Redesigning a Nanobody Against Plasmid Stabilization Protein, Round by Round

A lone tryptophan, lying on a strand beside a helix rich in leucine and alanine, is the most distinctive feature of this site. It belongs to the target, plasmid stabilization protein from Streptomyces, and the surface around it mixes greasy side chains with arginines and acids. The binder is a nanobody, which meets the target with three loops (CDR1, CDR2 and CDR3) and part of its framework. Every structure and every verdict on binding here is computed; none has been measured in a laboratory.

Target sequence: MHGPTSPARPRSRIVWETAALEAAARFLRDDLAGVRLLVESADLLPCGPRPAGTAAYGSPDVRRMHAGRYRLLYRVTAEGDTGGTAITVLHVGRIA

Starting binder sequence: EVQLVESGGGLVQPGGSLRLSCAASGGTSRSPLTGWFRQAPGKEREFVAAIITSSGSTAYADSVKGRFTISADNSKNTAYLQMNSLKPEDTAVYYCAKIFTTSYGDWGQGTLVTVSS

Predicted complex (target, then binder):
Amino acid sequence: MHGPTSPARPRSRIVWETAALEAAARFLRDDLAGVRLLVESADLLPCGPRPAGTAAYGSPDVRRMHAGRYRLLYRVTAEGDTGGTAITVLHVGRIA
Amino acid sequence: EVQLVESGGGLVQPGGSLRLSCAASGGTSRSPLTGWFRQAPGKEREFVAAIITSSGSTAYADSVKGRFTISADNSKNTAYLQMNSLKPEDTAVYYCAKIFTTSYGDWGQGTLVTVSS
């Protein structure tokens, strides 16, 4: 069992900017299953920030991922001091 | 089918507080995302607040920032909406929606909040 006494793991983490989370929550109104897929897909990014099928978008640290009918833009930041990865979800949109 | 139950609504004076709960019946799997929405008569259902429980990220509509706080107790599959400094404009039926790791999710039936002097 690992509790507060364990050595700190690399800080691979995900946060959602307010606008992105608000957009995902608004899609709950008519697409619970699609939002589930979106959130589950995003939760994998800290451990694998560049999955197959994602692409750079505009700048070197911003990437685009498709999850079903949704497009997610996210930023990948290396945590140089800890060796981990920070994921910031910037935007969620519906593709069609 | 999982049933969501909102509770905690009622009649309150302006400036008052209420705490809403959104609980899943039947011991369902974890819910990574909960959203609160509200609908006043004659209006479309509007976003109020959301939480992703895995990261603790939250979002609030501008109209409720600083007054409402969303939280979750993952062990109970329950999300809460603490509503402070209530205004007549907050009068609405409040709905929650949850997604679940083992099913697609659901909406509750709503709980009425009336803010009136």
């Amino acid at each position: 069992m690992h509790g507060p006494t364990s050595p700190a793991r690399p800080r691979s983490r995900i946060v959602w900017e307010t606008a992105a989370l608000e957009a995902a929550a608004r899609f709950l109104r008519d697409d619970l299953a699609g939002v589930r897929l979106l959130v589950e897909s995003a939760d994998l990014l800290p451990c694998g920030p560049r999955p197959a099928g994602t692409a750079a978008y505009g700048s070197p640290d911003v990437r685009r991922m498709h999850a079903g009918r949704y497009r997610l833009l996210y930023r990948v930041t290396a945590e140089g001091d800890t060796g981990g990865t920070a994921i910031t979800v910037l935007h969620v949109g519906r593709i069609a | 089918e999982v049933q969501l139950v909102e509770s905690g609504g009622g009649l309150v004076q302006p400036g008052g507080s209420l705490r809403l709960s959104c609980a899943a019946s039947g011991g369902t799997s974890r819910s990574p995302l909960t959203g609160w929405f509200r609908q006043a008569p004659g209006k479309e259902r509007e976003f109020v607040a959301a939480i992703i429980t895995s990261s603790g990220s939250t979002a609030y509509a501008d109209s409720v920032k600083g007054r409402f706080t969303i939280s979750a107790d993952n062990s109970k599959n329950t999300a809460y909406l603490q509503m402070n400094s209530l205004k007549p404009e907050d009068t609405a039926v409040y709905y929650c929606a949850k997604i679940f790791t083992t099913s697609y999710g659901d909406w509750g039936q709503g709980t009425l909040v009336t803010v009136s002097s």

Residues are numbered sequentially along each chain, not by an antibody scheme. Each round applies its edits to the current lead, and only an improved design replaces it. Before reading each outcome, try to guess it.

Round 1. The edits are Pro32His in CDR1, Ile52Val and Ser55Asn in CDR2, and Phe100Pro in CDR3. In the starting design, Pro32 rests against target Val39, Ile52 against target Trp16 and Leu21, and Ser55 against target Ile14, while the backbone of Phe100 hydrogen-bonds to target Arg36. Predicted binding is much reduced, so the starting design remains the lead. His32 gains a hydrogen bond to target Asp43, but Val52 loses target Trp16, Ser57 lets go of it too, and the backbone bond at position 100 disappears. These losses may outweigh the gains, though four edits together cannot be ranked.

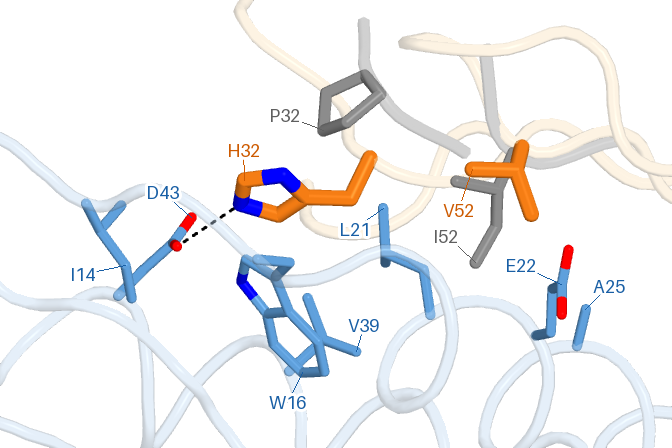
Close-up of Pro32His and Ile52Val, with the old side chains gray, the new ones orange and target residues including Trp16, Leu21, Val39 and Asp43 blue; the old binder is laid onto the new pose. The close-ups each come from a single predicted structure, whose polar contacts are dashed; the text follows the consensus of the predictions, so the two can differ.

Round 2. The edits are Ser54Arg in CDR2 and Ile99Val in CDR3. Ser54 makes only slight contact with target Asp43, and Ile99 packs against target Val35, Arg36 and Val39. The predicted effect is negative, and the lead stays. Arg54 does form a salt bridge with target Asp43, while Val99 now meets target Leu28 and Arg36. Opposite charges suit each other, so the contacts do not explain the loss.

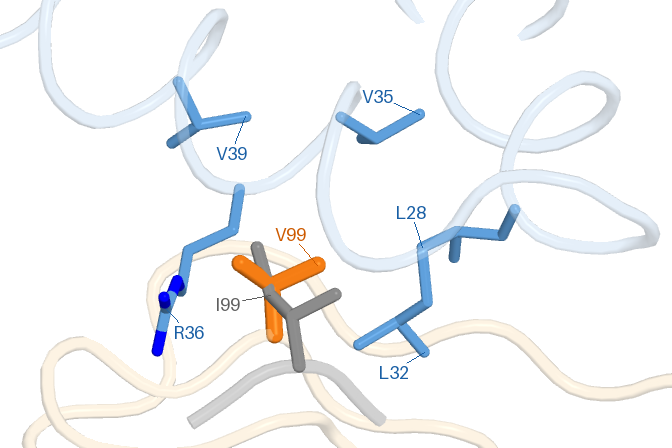
Close-up of Ile99Val beside target Leu28, Val35, Arg36 and Val39.

Round 3. Four CDR3 edits come together: Ile99Val, Thr102Gly, Ser103Glu and Tyr104Thr. Ile99 packs as before, Thr102 and Ser103 graze target Arg36, and Tyr104 leans on target Ala33. This combination is predicted to strengthen binding, and all four edits are carried forward in a new lead. Val99 packs against target Leu32 and Arg36, the backbone of Gly102 hydrogen-bonds to target Glu40, and that of Glu103 to target Arg36. The backbone bonds from Phe100 and Thr101 are lost. Reaching Glu40 as well as Arg36 may help, but no single edit can claim the gain.

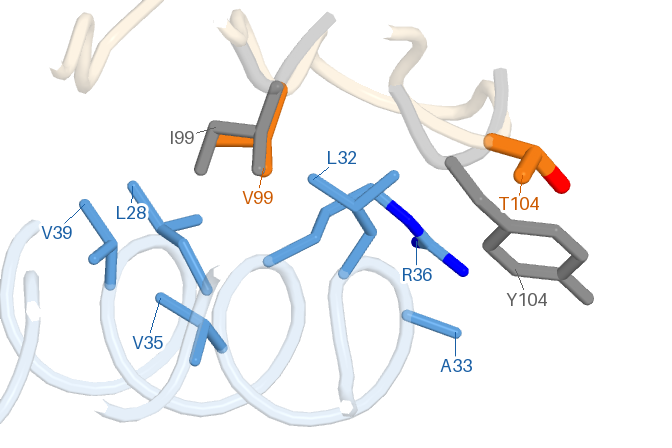
Close-up of Ile99Val and Tyr104Thr near target Leu32, Ala33 and Arg36.

Round 4. The edits are Ser57Asn in CDR2 and Gly102Thr in CDR3. The side chain of Ser57 hydrogen-bonds to the backbone of target Trp16 and packs there; Gly102 holds target Glu40 through its backbone. Predicted binding is far weaker, and the lead is kept. Asn57 preserves the Trp16 bond and adds target Val15, whereas Thr102 has no lasting contact. Both new side chains are larger, so crowding is possible, but the contacts do not say which edit does the harm.

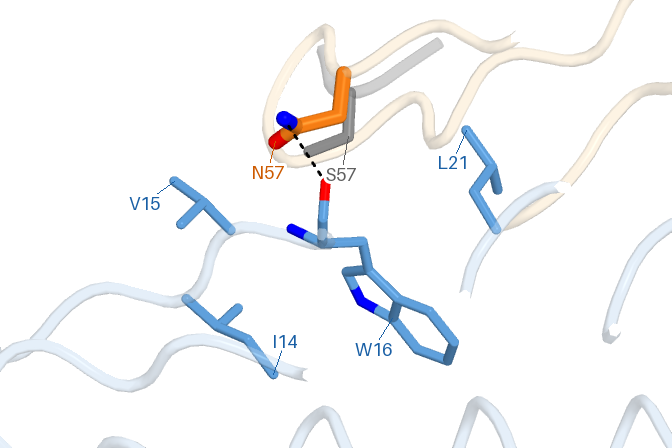
Close-up of Ser57Asn with target Val15 and Trp16.

Round 5. The edits are Ser55Ala and Glu103Asp. Ser55 lightly touches target Ile14, Val15 and Trp16, and the backbone of Glu103 bonds to target Arg36. Predicted binding is essentially unchanged, so neither edit is adopted. Ala55 settles against target Ile14, and Asp103 keeps the backbone bond. Both swaps are conservative in size, which probably explains the flat result.

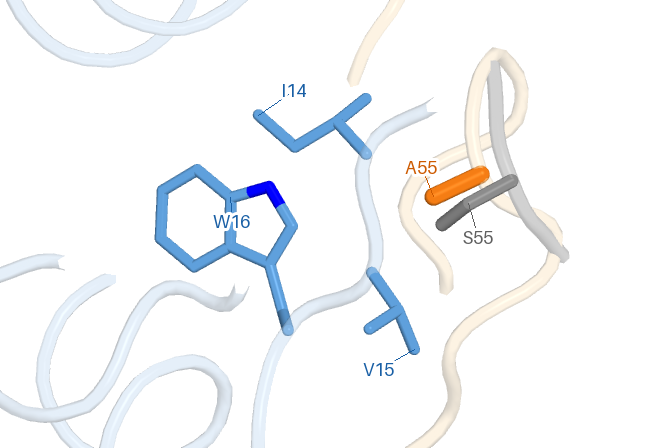
Close-up of Ser55Ala with target Ile14, Val15 and Trp16.

Round 6. The edits are Pro32Ser, Ser55Asn, Phe100Asn and Glu103Leu. Pro32 packs against target Val39, Ser55 and Phe100 make light contacts, and Glu103 provides its backbone bond to target Arg36. The set is expected to hurt binding badly, and the lead survives. Ser32 has no stable partner, Asn55 meets target Ile14, Asn100 still only grazes target Arg36, and the backbone bonds from positions 102 and 103 are gone. Small, polar serine is probably a poor partner for greasy Val39, although the other edits may share the blame.

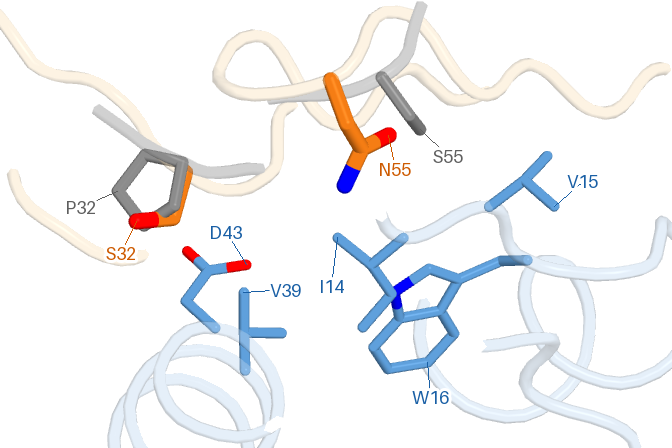
Close-up of Ser55Asn and Pro32Ser with target Ile14 and Val39.

Round 7. The edits are Ser54Asp and Glu103Tyr. Ser54 hydrogen-bonds to target Asp43 in this lead, and Glu103 bonds to target Arg36 through its backbone. The predicted effect is close to nil, and the lead stands. Asp54 loses its partner, as might be expected of an acid facing an acid, while Tyr103 retains the backbone bond. Nearby, Thr104 gains target Leu32 and Ala33, which may compensate.

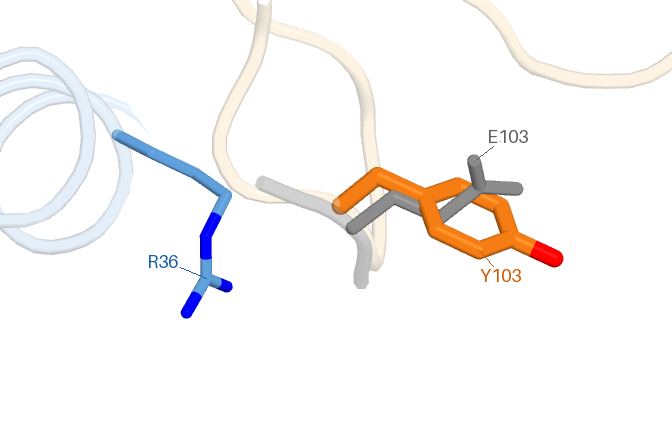
Close-up of Glu103Tyr with target Arg36.

Round 8. The edits are Ala50Val in CDR2 and Thr101Asn in CDR3. Ala50 packs against target Leu21, and Thr101 brushes target Glu40. Predicted binding is sharply reduced, and the lead is retained. The model cannot place this variant reliably, so its contacts cannot be read. Valine's extra bulk may not fit beside Leu21, but the pair is not separated.

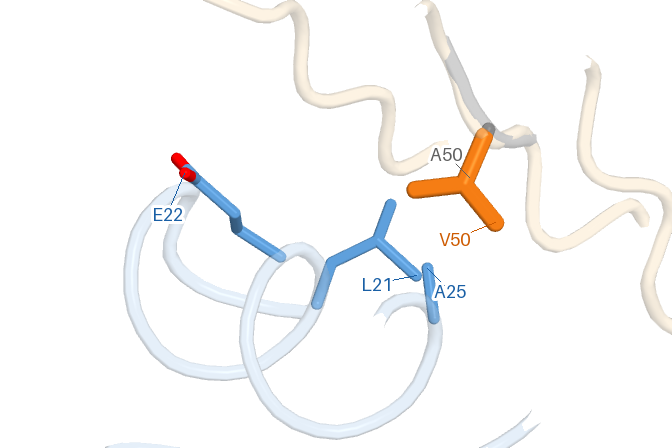
Close-up of Ala50Val near target Leu21, with the variant laid onto the earlier design's pose.

Round 9. Two neighboring CDR1 edits are made, Pro32Leu and Leu33Ile. Pro32 packs against target Val39, and Leu33 against target Leu28 and Val39. Predicted binding is improved, and both edits join the four from round 3 in a new lead. Leu32 now covers target Val39 and Glu40, while Ile33 turns to target Leu21 and Ala25. The pair costs the backbone bond from Glu103 and the packing of Ser57 on target Trp16. Broader nonpolar contact is a likely reason, shared between the two edits.

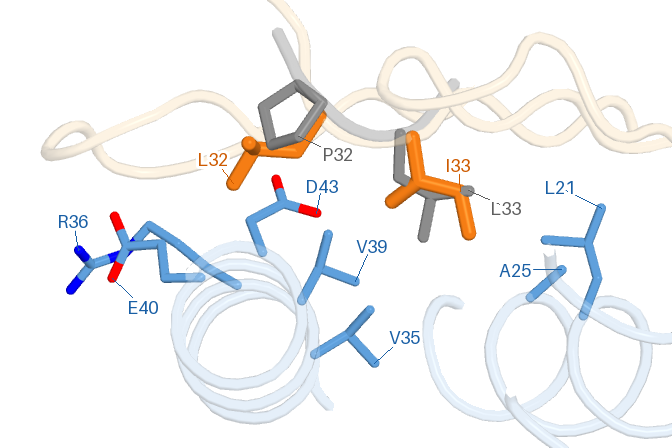
Close-up of Leu33Ile and Pro32Leu with target Leu21, Ala25, Val39 and Glu40.

Round 10. The edits are Leu32Glu in CDR1 and Gly105Tyr in CDR3. Leu32 packs against target Val39 and Glu40; Gly105 barely reaches target Leu32. The change is predicted to weaken binding greatly, and the lead holds. Glu32 still meets target Val39 but sits close to target Asp43, and Tyr105 adds no firm contact. Repulsion between like charges is a plausible cause, with Tyr105 not excluded.

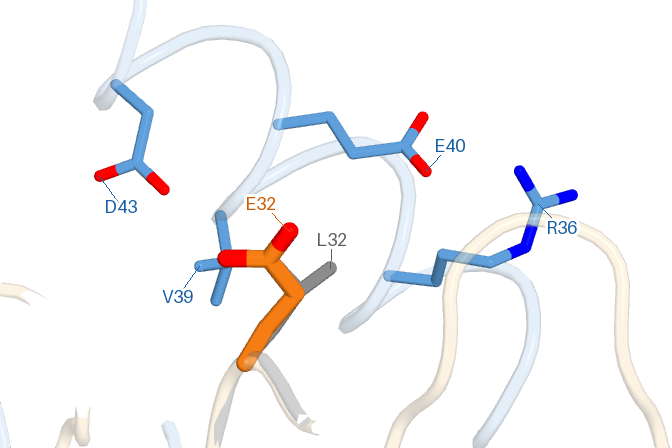
Close-up of Leu32Glu with target Val39, Glu40 and Asp43.

Round 11. The edits are Ile33Gln, Ala59Tyr, Val99Ser and Phe100Leu. Ile33 packs against target Leu21 and Ala25, Ala59 against target Leu21 and Glu22, and Val99 against target Leu32 and Arg36; Phe100 touches target Arg36 and Glu40 lightly. Predicted binding drops steeply, leaving the lead in place. No dependable placement emerges, so there are no new contacts to interpret. Polar side chains replacing Ile33 and Val99 may suit this greasy surface badly, but the four edits cannot be told apart.

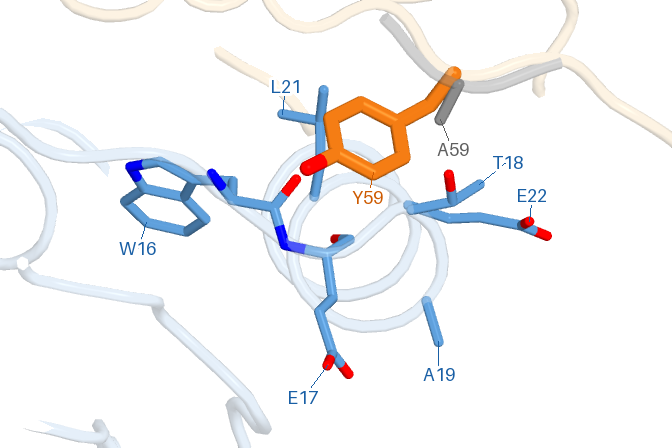
Close-up of Ala59Tyr near target Thr18, Leu21 and Glu22, with the variant laid onto the earlier design's pose.

Round 12. The edits are Ser54Asn and Gly102Ser. Ser54 lightly touches target Ile14, Trp16 and Asp43, and the backbone of Gly102 bonds to target Glu40. Predicted binding is about the same, so the lead does not change. Asn54 hydrogen-bonds to target Asp43, while Ser102 gives up the Glu40 bond and only grazes target Arg36. The gain and the loss may cancel.

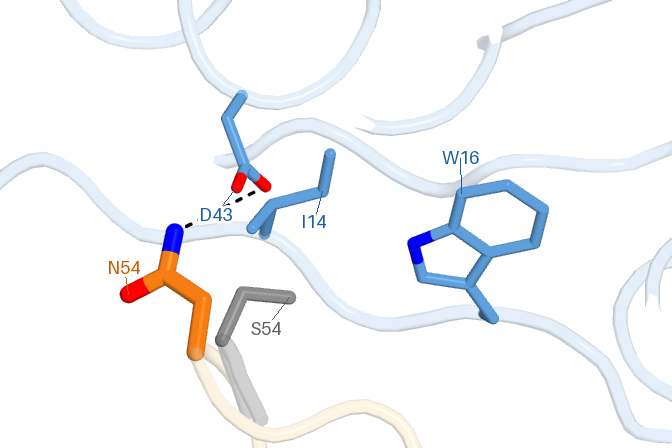
Close-up of Ser54Asn with target Ile14, Trp16 and Asp43.

Round 13. The edits are Ile52Val and Glu103Ser. Ile52 packs against target Trp16, Leu21 and Val39; Glu103 now makes only slight contact with target Arg36. No real shift in binding is predicted, and the lead carries on. Val52 keeps target Trp16 and Leu21 but loses Val39, which Ile33 picks up. Ser103 touches Arg36 as lightly as before. Valine is still nonpolar, which may be enough here.

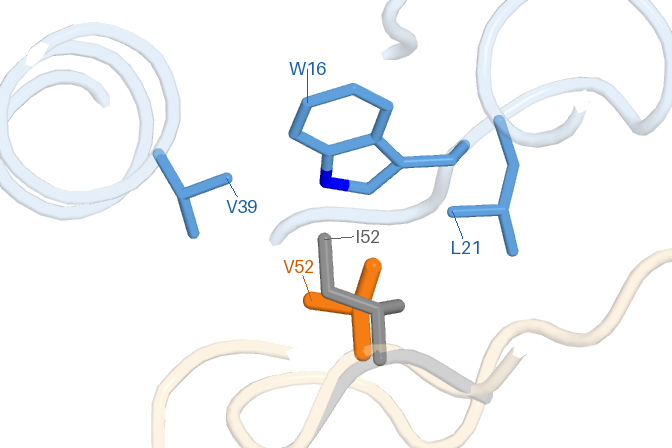
Close-up of Ile52Val with target Trp16, Leu21 and Val39.

Round 14. The edits are Val99Ile and Glu103Ser. Val99 packs against target Leu32 and Arg36, and Glu103 has its slight contact with Arg36. Again predicted binding is level with the lead, which is kept. Ile99 adds target Leu28 to its partners, and Ser103 changes little. The two nonpolar side chains seem interchangeable here, the extra contact bringing no visible benefit.

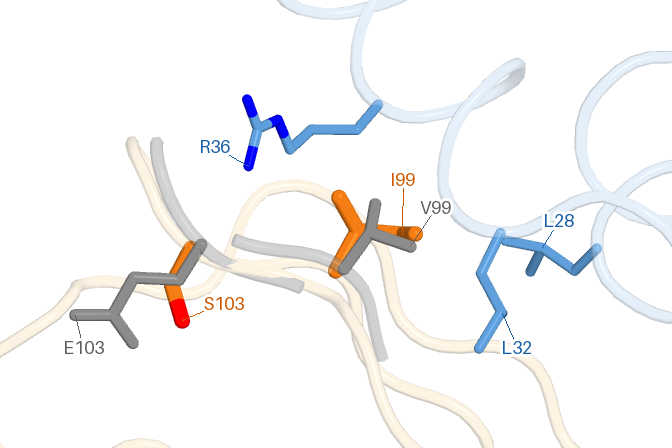
Close-up of Val99Ile and Glu103Ser with target Leu28, Leu32 and Arg36.

Round 15. The CDR3 edits are Phe100Pro, Gly102Glu, Gly105Gln and Asp106Glu. Phe100 grazes target Arg36 and Glu40, Gly102 holds Glu40 through its backbone, and Gly105 and Asp106 lightly touch target Leu32. Predicted binding is much weaker, and the lead remains. The backbone bond of Glu102 moves to target Arg36, Gln105 packs against target Leu32, and Ile33 loses target Leu21 and Ala25. An added acid near Glu40 may be unfavorable, though the damage cannot be assigned to one edit.

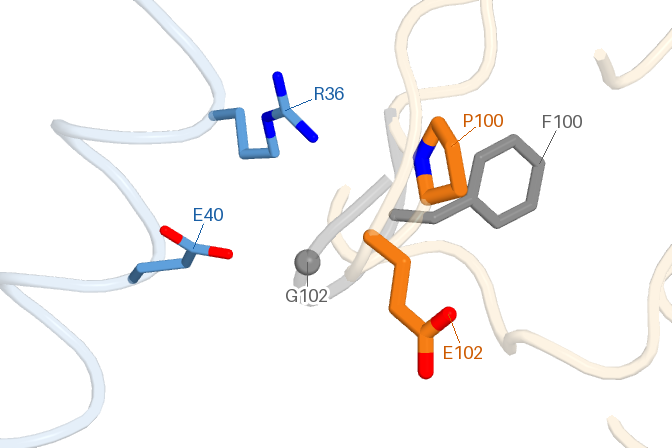
Close-up of Gly102Glu and Phe100Pro with target Arg36 and Glu40.

Round 16. The CDR1 edits are Leu32Arg and Gly35Arg. Leu32 packs against target Val39 and Glu40, and Gly35 sits lightly against target Leu28. The pair is expected to hurt binding severely, so the lead is untouched. The variant has no trustworthy pose. Arginine could in principle pair with the nearby acids, but a large charged side chain in place of Gly35 may be hard to accommodate.

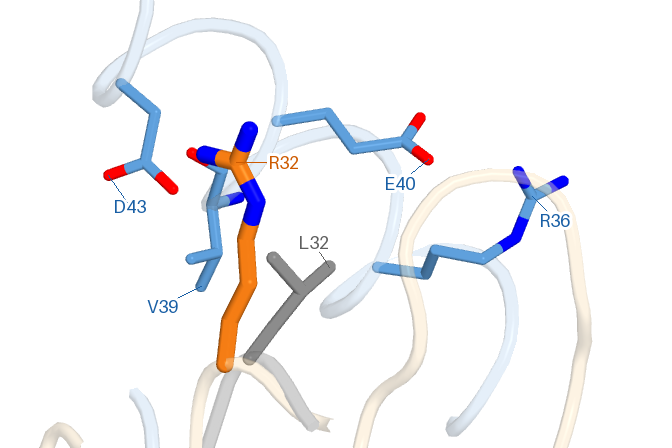
Close-up of Leu32Arg near target Val39, Glu40 and Asp43, with the variant laid onto the earlier design's pose.

Round 17. The edits are Ser54Glu and Asp106Asn. Ser54 lightly touches target Ile14, Trp16 and Asp43; Asp106 grazes target Leu32. The predicted effect is neutral, and the lead persists. Glu54 packs against target Ile14 despite lying near like-charged Asp43, and Asn106 behaves much as Asp106 did. Ser57 also regains packing on target Trp16, which may offset any repulsion.

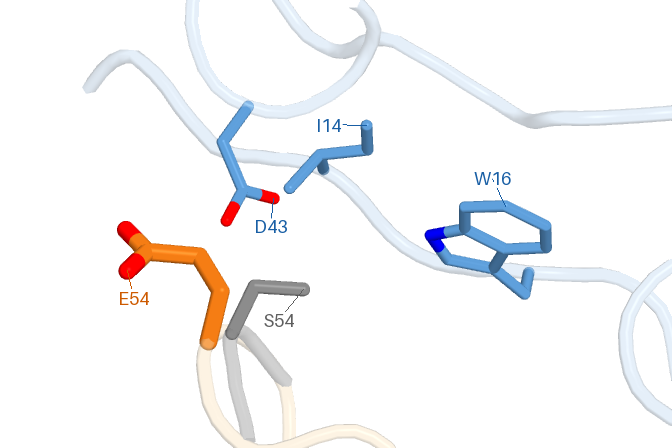
Close-up of Ser54Glu with target Ile14, Trp16 and Asp43.

Round 18. The edits are Leu32Asn, Ile52Phe, Ser55Trp and Asp106Trp. Leu32 packs against target Val39 and Glu40, Ile52 against target Trp16, Leu21 and Val39, and Ser55 against target Val15; Asp106 grazes target Leu32. Predicted binding is greatly reduced. Trp55 gains target Ile14 and a hydrogen bond to target Asp43, but Asn32 keeps only slight contacts, Phe52 loses target Trp16, and Ile33 loses target Leu21 and Ala25. The bulky aromatics may disturb the neighboring packing, though the edits are not separated.

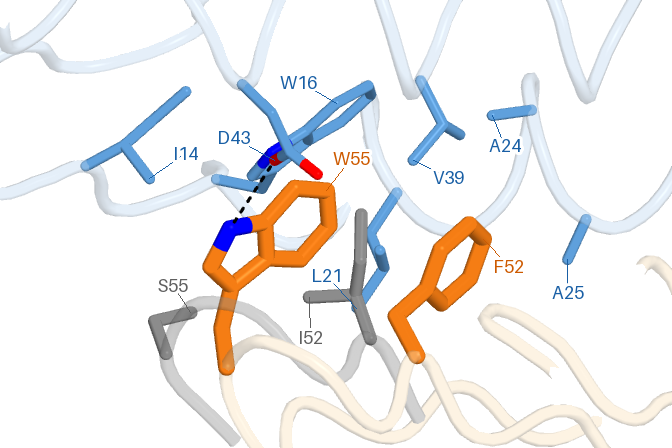
Close-up of Ser55Trp and Ile52Phe with target Ile14, Trp16, Leu21 and Asp43.

The best design is therefore the lead from round 9, carrying Pro32Leu, Leu33Ile, Ile99Val, Thr102Gly, Ser103Glu and Tyr104Thr. Its predicted binding is much stronger than that of the starting design.

Final binder sequence: EVQLVESGGGLVQPGGSLRLSCAASGGTSRSLITGWFRQAPGKEREFVAAIITSSGSTAYADSVKGRFTISADNSKNTAYLQMNSLKPEDTAVYYCAKVFTGETGDWGQGTLVTVSS

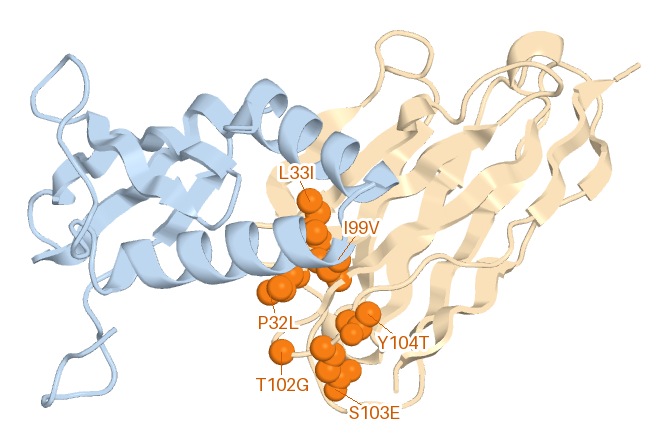
The whole final complex, with the target pale blue, the binder pale orange and the side chains that differ from the start shown as orange spheres.

What this target wants from a binder, as far as the predictions show, is a nonpolar core with small residues around it. They favor leucine at position 32, over target Val39, and isoleucine at 33, against target Leu21 and Ala25. Polar or charged replacements at either position appear only in much weaker designs, always alongside other edits. Position 52 favors isoleucine or valine against target Trp16 and Leu21, and position 99 favors valine or isoleucine near target Leu32 and Arg36, although valine at each also appears in a losing combination.

Small side chains look safest at 50, 55 and 59; larger ones there occur only in losing sets. Ser57 is worth keeping for its hydrogen bond to the backbone of target Trp16. At 102, glycine offers a backbone bond to target Glu40, yet serine is tolerated without it, while threonine and glutamate accompany large losses. Phe100 touches little, but every set that replaces it fares much worse. The framework contributes Phe37, Phe47 and Trp107, plus a backbone bond from Arg45 to target Arg29; none of these was varied.

Positions 54 and 103 are forgiving, though not of everything: arginine at 54 and leucine at 103 appear in weaker designs. Finally, be wary of chasing target Asp43. New hydrogen bonds or a salt bridge to it never bring a predicted gain here, so the predictions favor protecting the nonpolar packing first.